Redesigning a minibinder against a HIT family hydrolase

Our target was a HIT family hydrolase from Corynebacterium callunae.

Its sequence was: MASVFTKIINGELPGRFVYRSENVVAFLSIEPLTYGHTLVVPVAEVDRWTDLPQGIWAEVNEAAQLIANAIMKAFDAPRCGYIIAGFDVPHTHIHLFPTDKMADYNFANALAADATDPAKMDDAAARIAQALEGLVD

The starting minibinder was: MKKSSKKIEKLLKGYPEVVKKIKYKKSGNTYKFIVIDENGQKVLFIVPEEEAEEVLKFLKKLQ

The two are predicted to dock like this:
Amino acid sequence: MASVFTKIINGELPGRFVYRSENVVAFLSIEPLTYGHTLVVPVAEVDRWTDLPQGIWAEVNEAAQLIANAIMKAFDAPRCGYIIAGFDVPHTHIHLFPTDKMADYNFANALAADATDPAKMDDAAARIAQALEGLVD
Amino acid sequence: MKKSSKKIEKLLKGYPEVVKKIKYKKSGNTYKFIVIDENGQKVLFIVPEEEAEEVLKFLKKLQ
Repeated sequence: MASVFTKIINGELPGRFVYRSENVVAFLSIEPLTYGHTLVVPVAEVDRWTDLPQGIWAEVNEAAQLIANAIMKAFDAPRCGYIIAGFDVPHTHIHLFPTDKMADYNFANALAADATDPAKMDDAAARIAQALEGLVD
Repeated sequence: MKKSSKKIEKLLKGYPEVVKKIKYKKSGNTYKFIVIDENGQKVLFIVPEEEAEEVLKFLKKLQ
């Protein structure tokens, strides 16, 4: 059975994408730690990142670094958080989020999907995509 | 449908249905596409050089 991330990648479920390639995609988390929280996801549905083919793992992190720089620029954030947890969805994903404090590193404080503001989510996606365009120009 | 065409269709499946603007630039052995949908939302696509012409052709059909 395909993971929820595979369904998003295939267009069966919606997502606010900012980055797509053959092997790596990125789209906003619907339960953000901070607005701008983005998931970097290999197209290959591999549960644990430690089981990814080395080349795919390299591509995932190359994308993550670029997107993290875009996030920091888009939100004028001093840091971009980087977390791999992997307990809820059995599909490797990197959490990237703009942050200025350790308290943001707490999934218990993430906004629930029904508590997020769709306009802020749309704005976050647009700001990150704009920053990505500036970085690859 | 060719394997490359099916692979590209899968890459673009479900996003976007209508394309307002396409910008692209070659960088090494890849092309970087900025695709803007009818709502103004941008997405960065990274496409291998050998697939870039077919990807562009596909995206233009959505304009």

Every structure and every shift in binding described here came from computation, and none from measurement.

The first trial was p.Leu11Ile, in the binder's first helix, where leucine touched target Ser21 and made a backbone hydrogen bond to Arg20. The modelled interaction stayed about the same, so the starting design remained the current lead. Isoleucine kept that bond and leaned on target Glu22 instead, apparently an even trade.

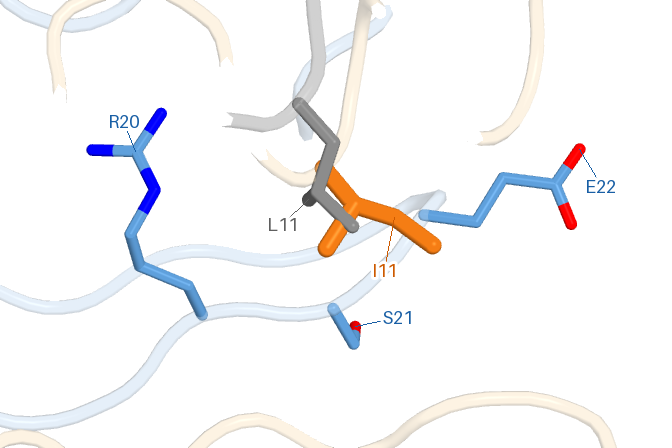
The change p.Leu11Ile, with the old side chain gray, the new one orange, and target Arg20, Ser21 and Glu22 blue. In every panel, a dashed line is a polar contact in that particular model; some don't hold up in repeat predictions, and the text doesn't count them.

Next came p.Val43Ala, in the binder's third strand, where valine lay against target Phe17, Val18, Tyr19 and Arg20. The modelled interaction got weaker. The variant could not be placed reliably, perhaps because a lone methyl group covered too little of that surface.

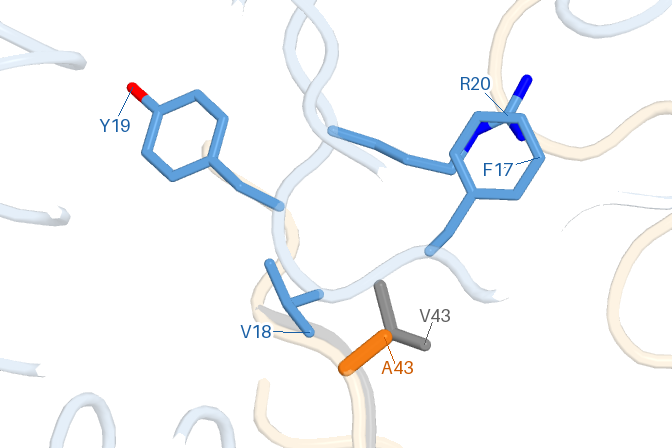
Binder p.Val43Ala beside target Phe17, Val18, Tyr19 and Arg20.

The third trial paired p.Lys10Arg with p.Lys42Trp. Binder Lys10, in the first helix, grazed target Asn10 and Arg20, while Lys42, in the third strand, hydrogen-bonded to target Gln130 and formed a salt bridge with Glu133. Together the changes weakened the modelled interaction. Arginine remained peripheral, and tryptophan rested on target Ala129, Gln130 and Glu133 without either polar link. That loss was a plausible cause, though neither change was isolated.

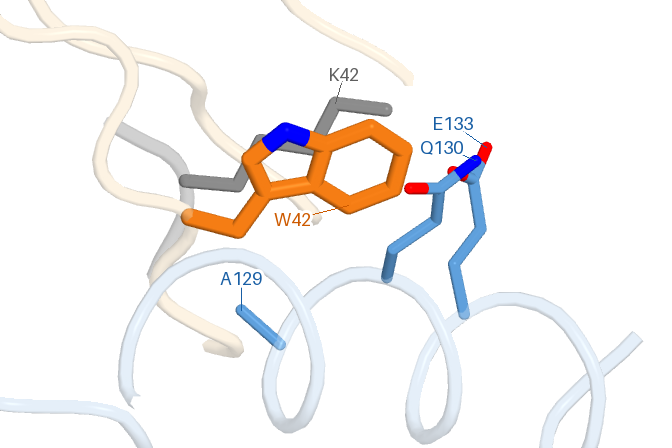
Binder p.Lys42Trp with target Ala129, Gln130 and Glu133.

In the binder's second strand, p.Ile34Tyr replaced a residue that sat against target Glu133. The modelled interaction became far weaker. No dependable pose emerged, so we could only suspect that the ring was too bulky for the space.

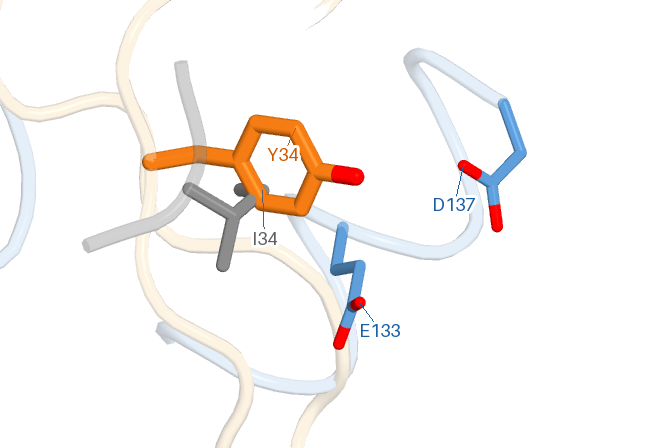
Binder p.Ile34Tyr, laid onto the earlier pose, near target Glu133 and Asp137.

With p.Leu11Asp we returned to the binder leucine that met target Arg20 and Ser21. This time the modelled interaction weakened. The binder's placement became uncertain. Unlike isoleucine, aspartate brought a negative charge, which target Glu22 may have repelled.

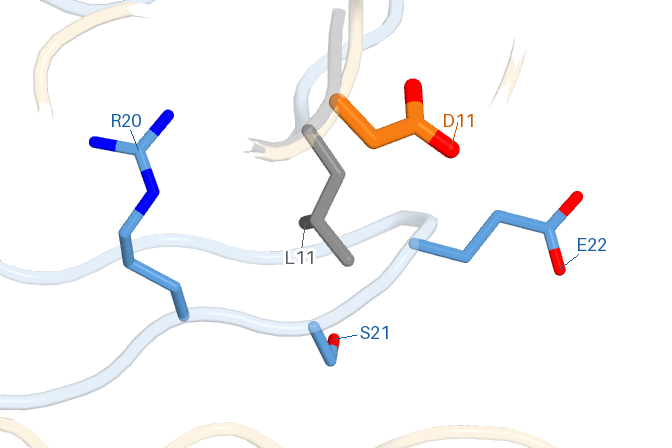
Binder p.Leu11Asp near target Arg20, Ser21 and Glu22.

The sixth trial combined p.Gln41Asn and p.Val43Met in the third strand. The glutamine touched target Ala125, and the valine covered target Phe17 through Arg20. The result was a weaker modelled interaction. Asparagine found no stable partner, and methionine kept only Phe17 and Arg20. Valine's compact, branched shape probably suited this strand better, but either change could have been responsible.

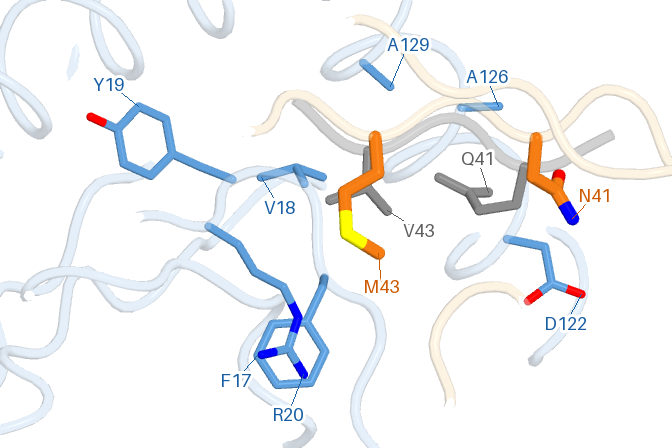
Binder p.Val43Met and p.Gln41Asn with target Phe17 through Arg20, Asp122, Ala126 and Ala129.

Then p.Lys42Phe, on its own, replaced the binder lysine that bonded to target Gln130 and Glu133. Again the modelled interaction got weaker. The binder adopted a different pose, with phenylalanine against target Tyr19, Leu132, Glu133 and Val136 and its backbone paired with Arg20. Both aromatic replacements had sacrificed the salt bridge, suggesting that charge mattered more here than extra nonpolar surface.

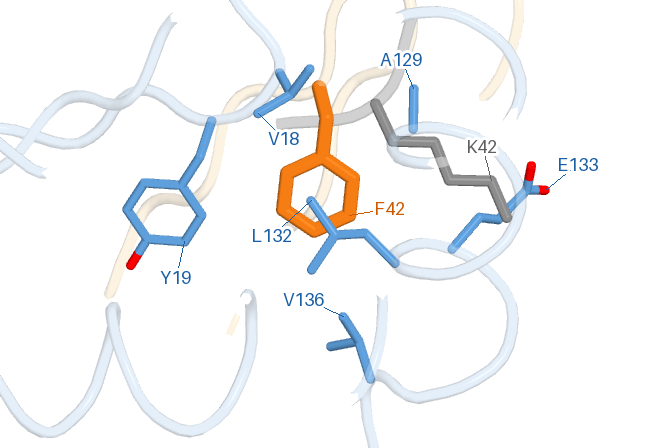
Binder p.Lys42Phe, with the old binder laid onto the new pose, near target Tyr19, Leu132, Glu133 and Val136.

The eighth trial brought p.Gly14Thr, in a binder loop, and p.Pro48His, in the third strand. The old residues only brushed target Gly11 and Glu22, respectively. The modelled interaction came out weaker. Threonine reached target Asn10 and Gly11 and hydrogen-bonded to Arg20, but histidine held nothing steadily, and binder Val43 lost target Phe17. The gains at the edge may have disturbed packing at the centre.

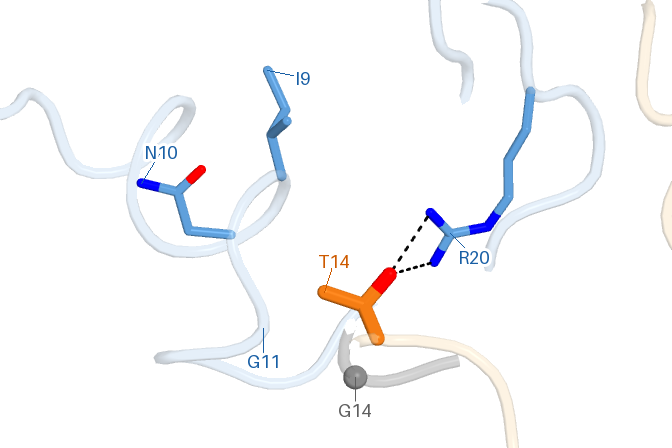
Binder p.Gly14Thr with target Ile9, Asn10, Gly11 and Arg20.

Next, p.Phe45Tyr added a hydroxyl to a third-strand ring that lay against target Arg20. The modelled interaction got stronger, and this became the current lead. Tyrosine still lay on Arg20, while binder Ile46 gained target Ser21 and binder Leu11 lost its contacts. A more polar ring may have suited the charged arginine, but the contacts offered no clear explanation.

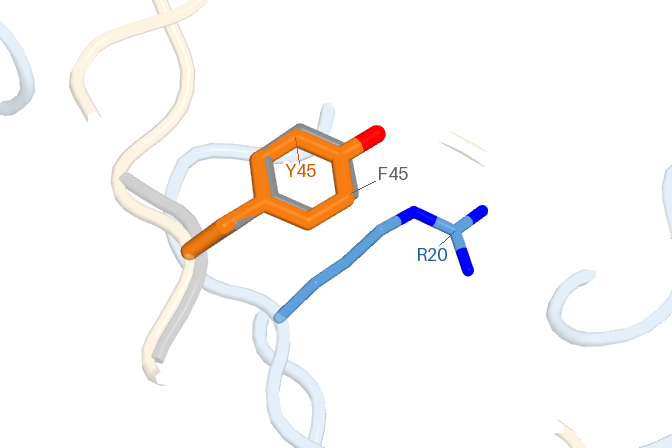
Binder p.Phe45Tyr beside target Arg20.

The tenth trial joined p.Lys10Arg and p.Lys32Arg. Binder Lys10 had no consistent partner, and Lys32, in the second strand, touched target Val136. The pair strengthened the modelled interaction, and both were carried forward with Tyr45. Arg10 still held nothing, whereas Arg32 lay against target Leu135 and hydrogen-bonded to its backbone. Binder Lys23 also gained a salt bridge to target Asp137. Arginine's reach and hydrogen-bond donors plausibly suited the end of this target helix, although the trial could not divide the credit.

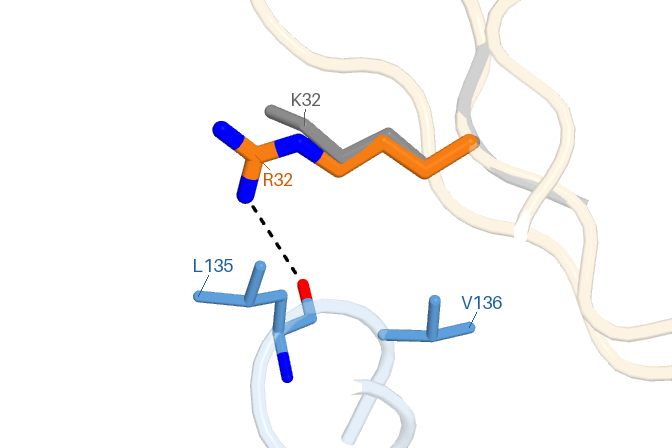
Binder p.Lys32Arg with target Leu135 and Val136.

In the current lead, binder Ile34 touched target Glu133 and Val136, and the next change was p.Ile34Met. A weaker modelled interaction followed. Methionine kept both neighbours and added target Leu132, so the contacts did not explain the loss. Perhaps the branched isoleucine held the strand more firmly.

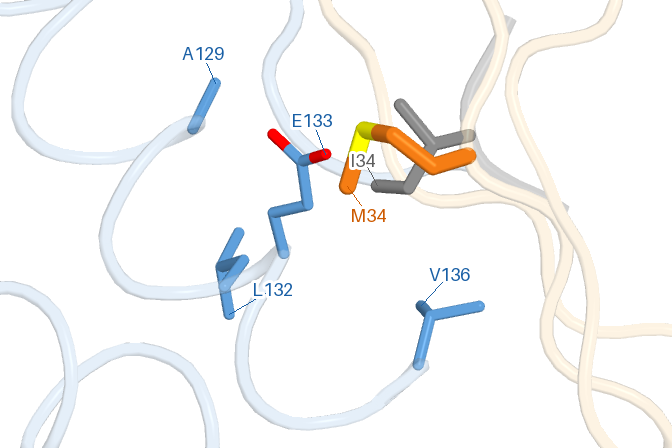
Binder p.Ile34Met among target Ala129, Leu132, Glu133 and Val136.

The twelfth trial combined p.Met1Gln and p.Arg32Leu. The binder's first residue had no lasting contact, while Arg32 held target Leu135. The modelled interaction grew much weaker. Glutamine stayed free, leucine touched target Val136, and binder Lys23 lost its bridge to target Asp137. Leucine's side chain could not replace arginine's hydrogen bond, which probably contributed.

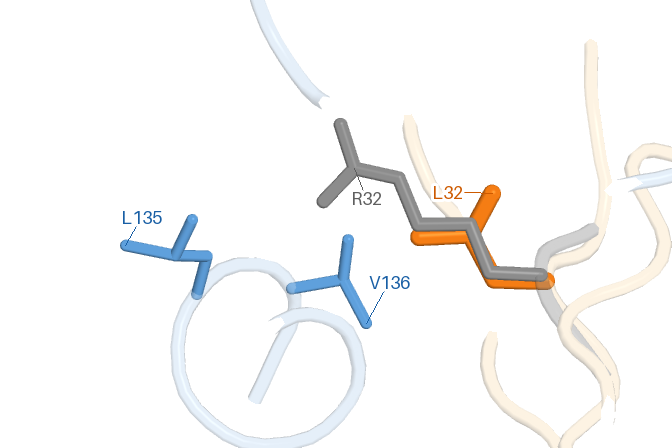
Binder p.Arg32Leu beside target Leu135 and Val136.

Then came p.Ile46Tyr, in the third strand, where isoleucine touched target Tyr19 and Ser21 and paired backbone to backbone with Arg20. This left the modelled interaction far weaker. The variant had no trustworthy pose, possibly because the larger ring crowded the paired strands apart.

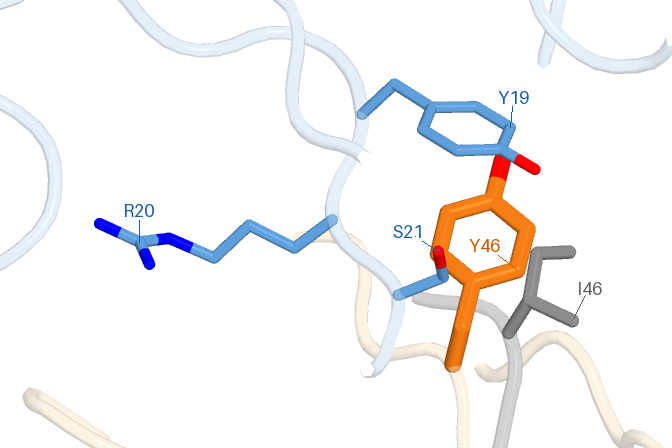
Binder p.Ile46Tyr, laid onto the earlier pose, with target Tyr19, Arg20 and Ser21.

The fourteenth trial repeated p.Leu11Ile, now in a binder whose leucine had no regular contact with the target. The modelled interaction became stronger, and Ile11 joined the current lead. Its backbone hydrogen-bonded to that of target Glu22, binder Arg10 formed a salt bridge with the same glutamate, and binder Lys13 gained a backbone hydrogen bond to target Arg20. Binder Arg32 lost its hydrogen bond but still touched target Leu135. Since this change had been neutral before, its value seemed to depend on those adopted in between.

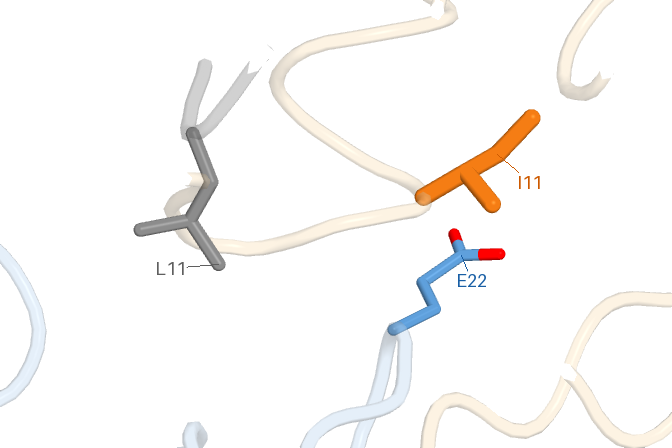
Binder p.Leu11Ile near target Glu22, with the old binder laid onto the new pose.

Next were p.Arg10His and p.Lys25Trp. Binder Arg10 bridged to target Glu22, while Lys25, in the first strand, touched target Val136 and hydrogen-bonded to the backbone of Asp137. The modelled interaction weakened sharply. The pose shifted, histidine lost touch with the target, and binder Ile11 and Lys13 lost their backbone bonds. Tryptophan merely rested on target Val136 and Asp137. Removing positive charge beside two acidic sites was a likely cause.

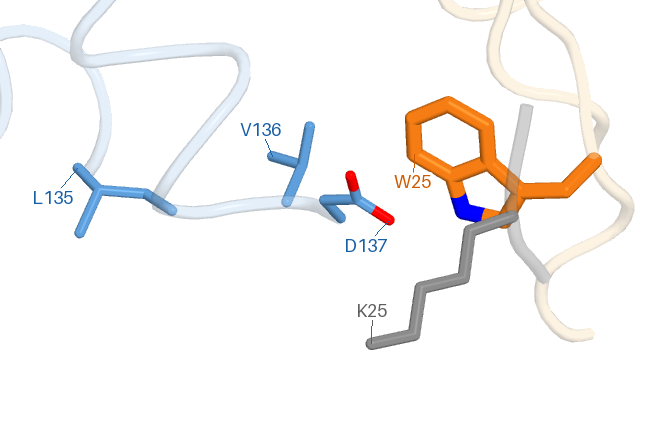
Binder p.Lys25Trp with target Leu135, Val136 and Asp137.

The sixteenth trial, p.Arg32Lys, restored the original residue where arginine touched target Leu135. The modelled interaction got far weaker. Lysine went back to target Val136, and the more distant links from binder Arg10 and Ile11 to target Glu22 disappeared. This isolated the value of Arg32: charge alone was not enough, and its longer side chain may have helped to seat the whole binder.

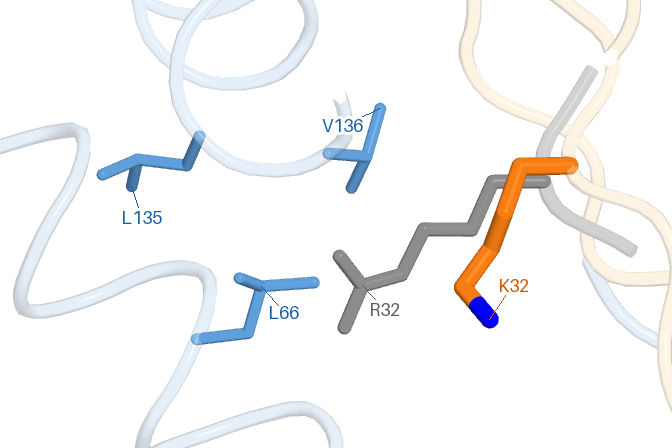
Binder p.Arg32Lys near target Leu66, Leu135 and Val136.

In the first strand, p.Tyr24Met replaced a binder residue that only skimmed target Val136. Here the modelled interaction was much weaker. Methionine made no persistent contact, and binder Lys23, Lys25 and Arg32 lost their holds on target Asp137, Val136 and Leu135, respectively. The tyrosine may have braced the sheet that presented those side chains.

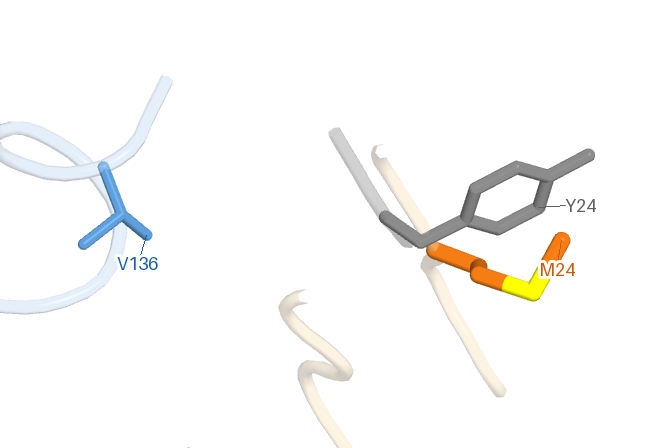
Binder p.Tyr24Met beside target Val136.

The eighteenth trial paired p.Gly14Tyr with p.Ile34His. The glycine just grazed target Arg20, and the isoleucine lay on target Glu133 and Val136. These changes greatly weakened the modelled interaction. Tyrosine found no partner. Histidine kept target Glu133 and hydrogen-bonded to Asp137, but the pose moved and binder Arg10 and Ile11 let go of target Glu22. Either change might have unseated the binder.

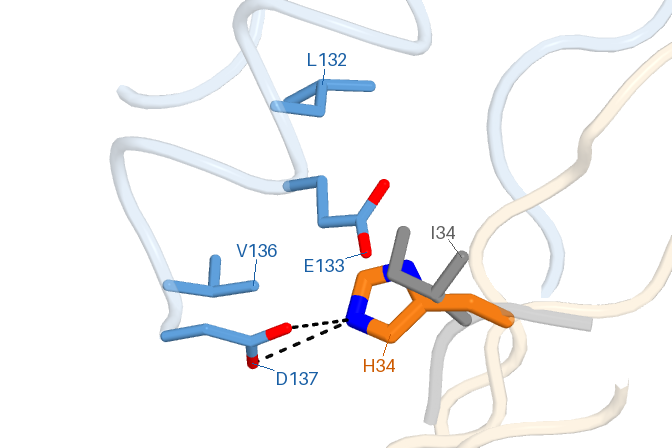
Binder p.Ile34His with target Leu132, Glu133, Val136 and Asp137.

Then came p.Arg10Phe with p.Lys23His. Binder Arg10 formed a salt bridge with target Glu22, and Lys23, in the first strand, did so with target Glu133 and Asp137. The modelled interaction turned far weaker. No convincing pose was found, plausibly because neither phenylalanine nor a mostly neutral histidine could sustain those bridges.

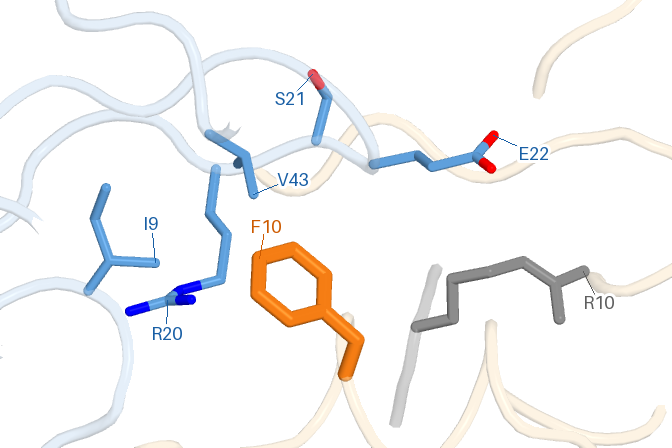
Binder p.Arg10Phe near target Ile9, Arg20, Ser21, Glu22 and Val43.

The best design overall was therefore that of the fourteenth trial, carrying p.Lys10Arg, p.Leu11Ile, p.Lys32Arg and p.Phe45Tyr. Its modelled interaction was far stronger than the starting design's, and its interface was predicted with confidence.

Its sequence was: MKKSSKKIERILKGYPEVVKKIKYKKSGNTYRFIVIDENGQKVLYIVPEEEAEEVLKFLKKLQ

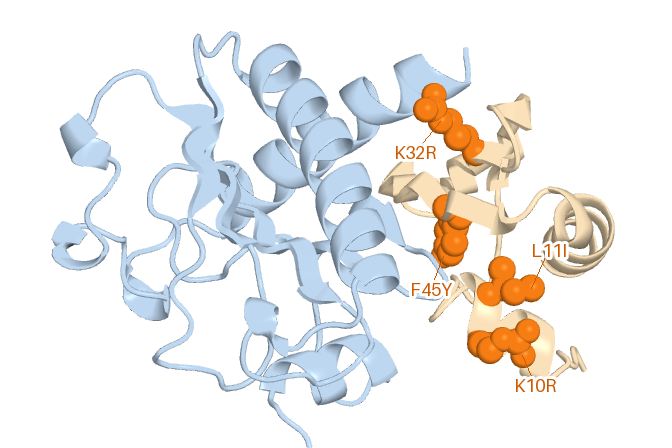
The final complex, with the target pale blue, the binder pale orange and the changed side chains as orange spheres.

So what did this target want? At the centre, the predictions favoured a binder strand paired with target Val18 through Arg20 by the backbones of Leu44 and Ile46, with branched nonpolar side chains at binder positions 43 and 46 and tyrosine at 45. Facing the target helix and its acidic Glu133 and Asp137, they favoured lysines at 23, 25 and 42, isoleucine at 34 and specifically arginine at 32, with Tyr24 probably in support. Beside target Glu22, they favoured binder Arg10 and Ile11, though isoleucine helped only once the other changes were present.

The predictions argued against aromatic replacements for the binder's salt-bridging residues, tyrosine at 34 or 46, alanine at 43 and aspartate at 11. They also counselled against chasing new contacts, since several variants gained some and still gave a weaker modelled interaction.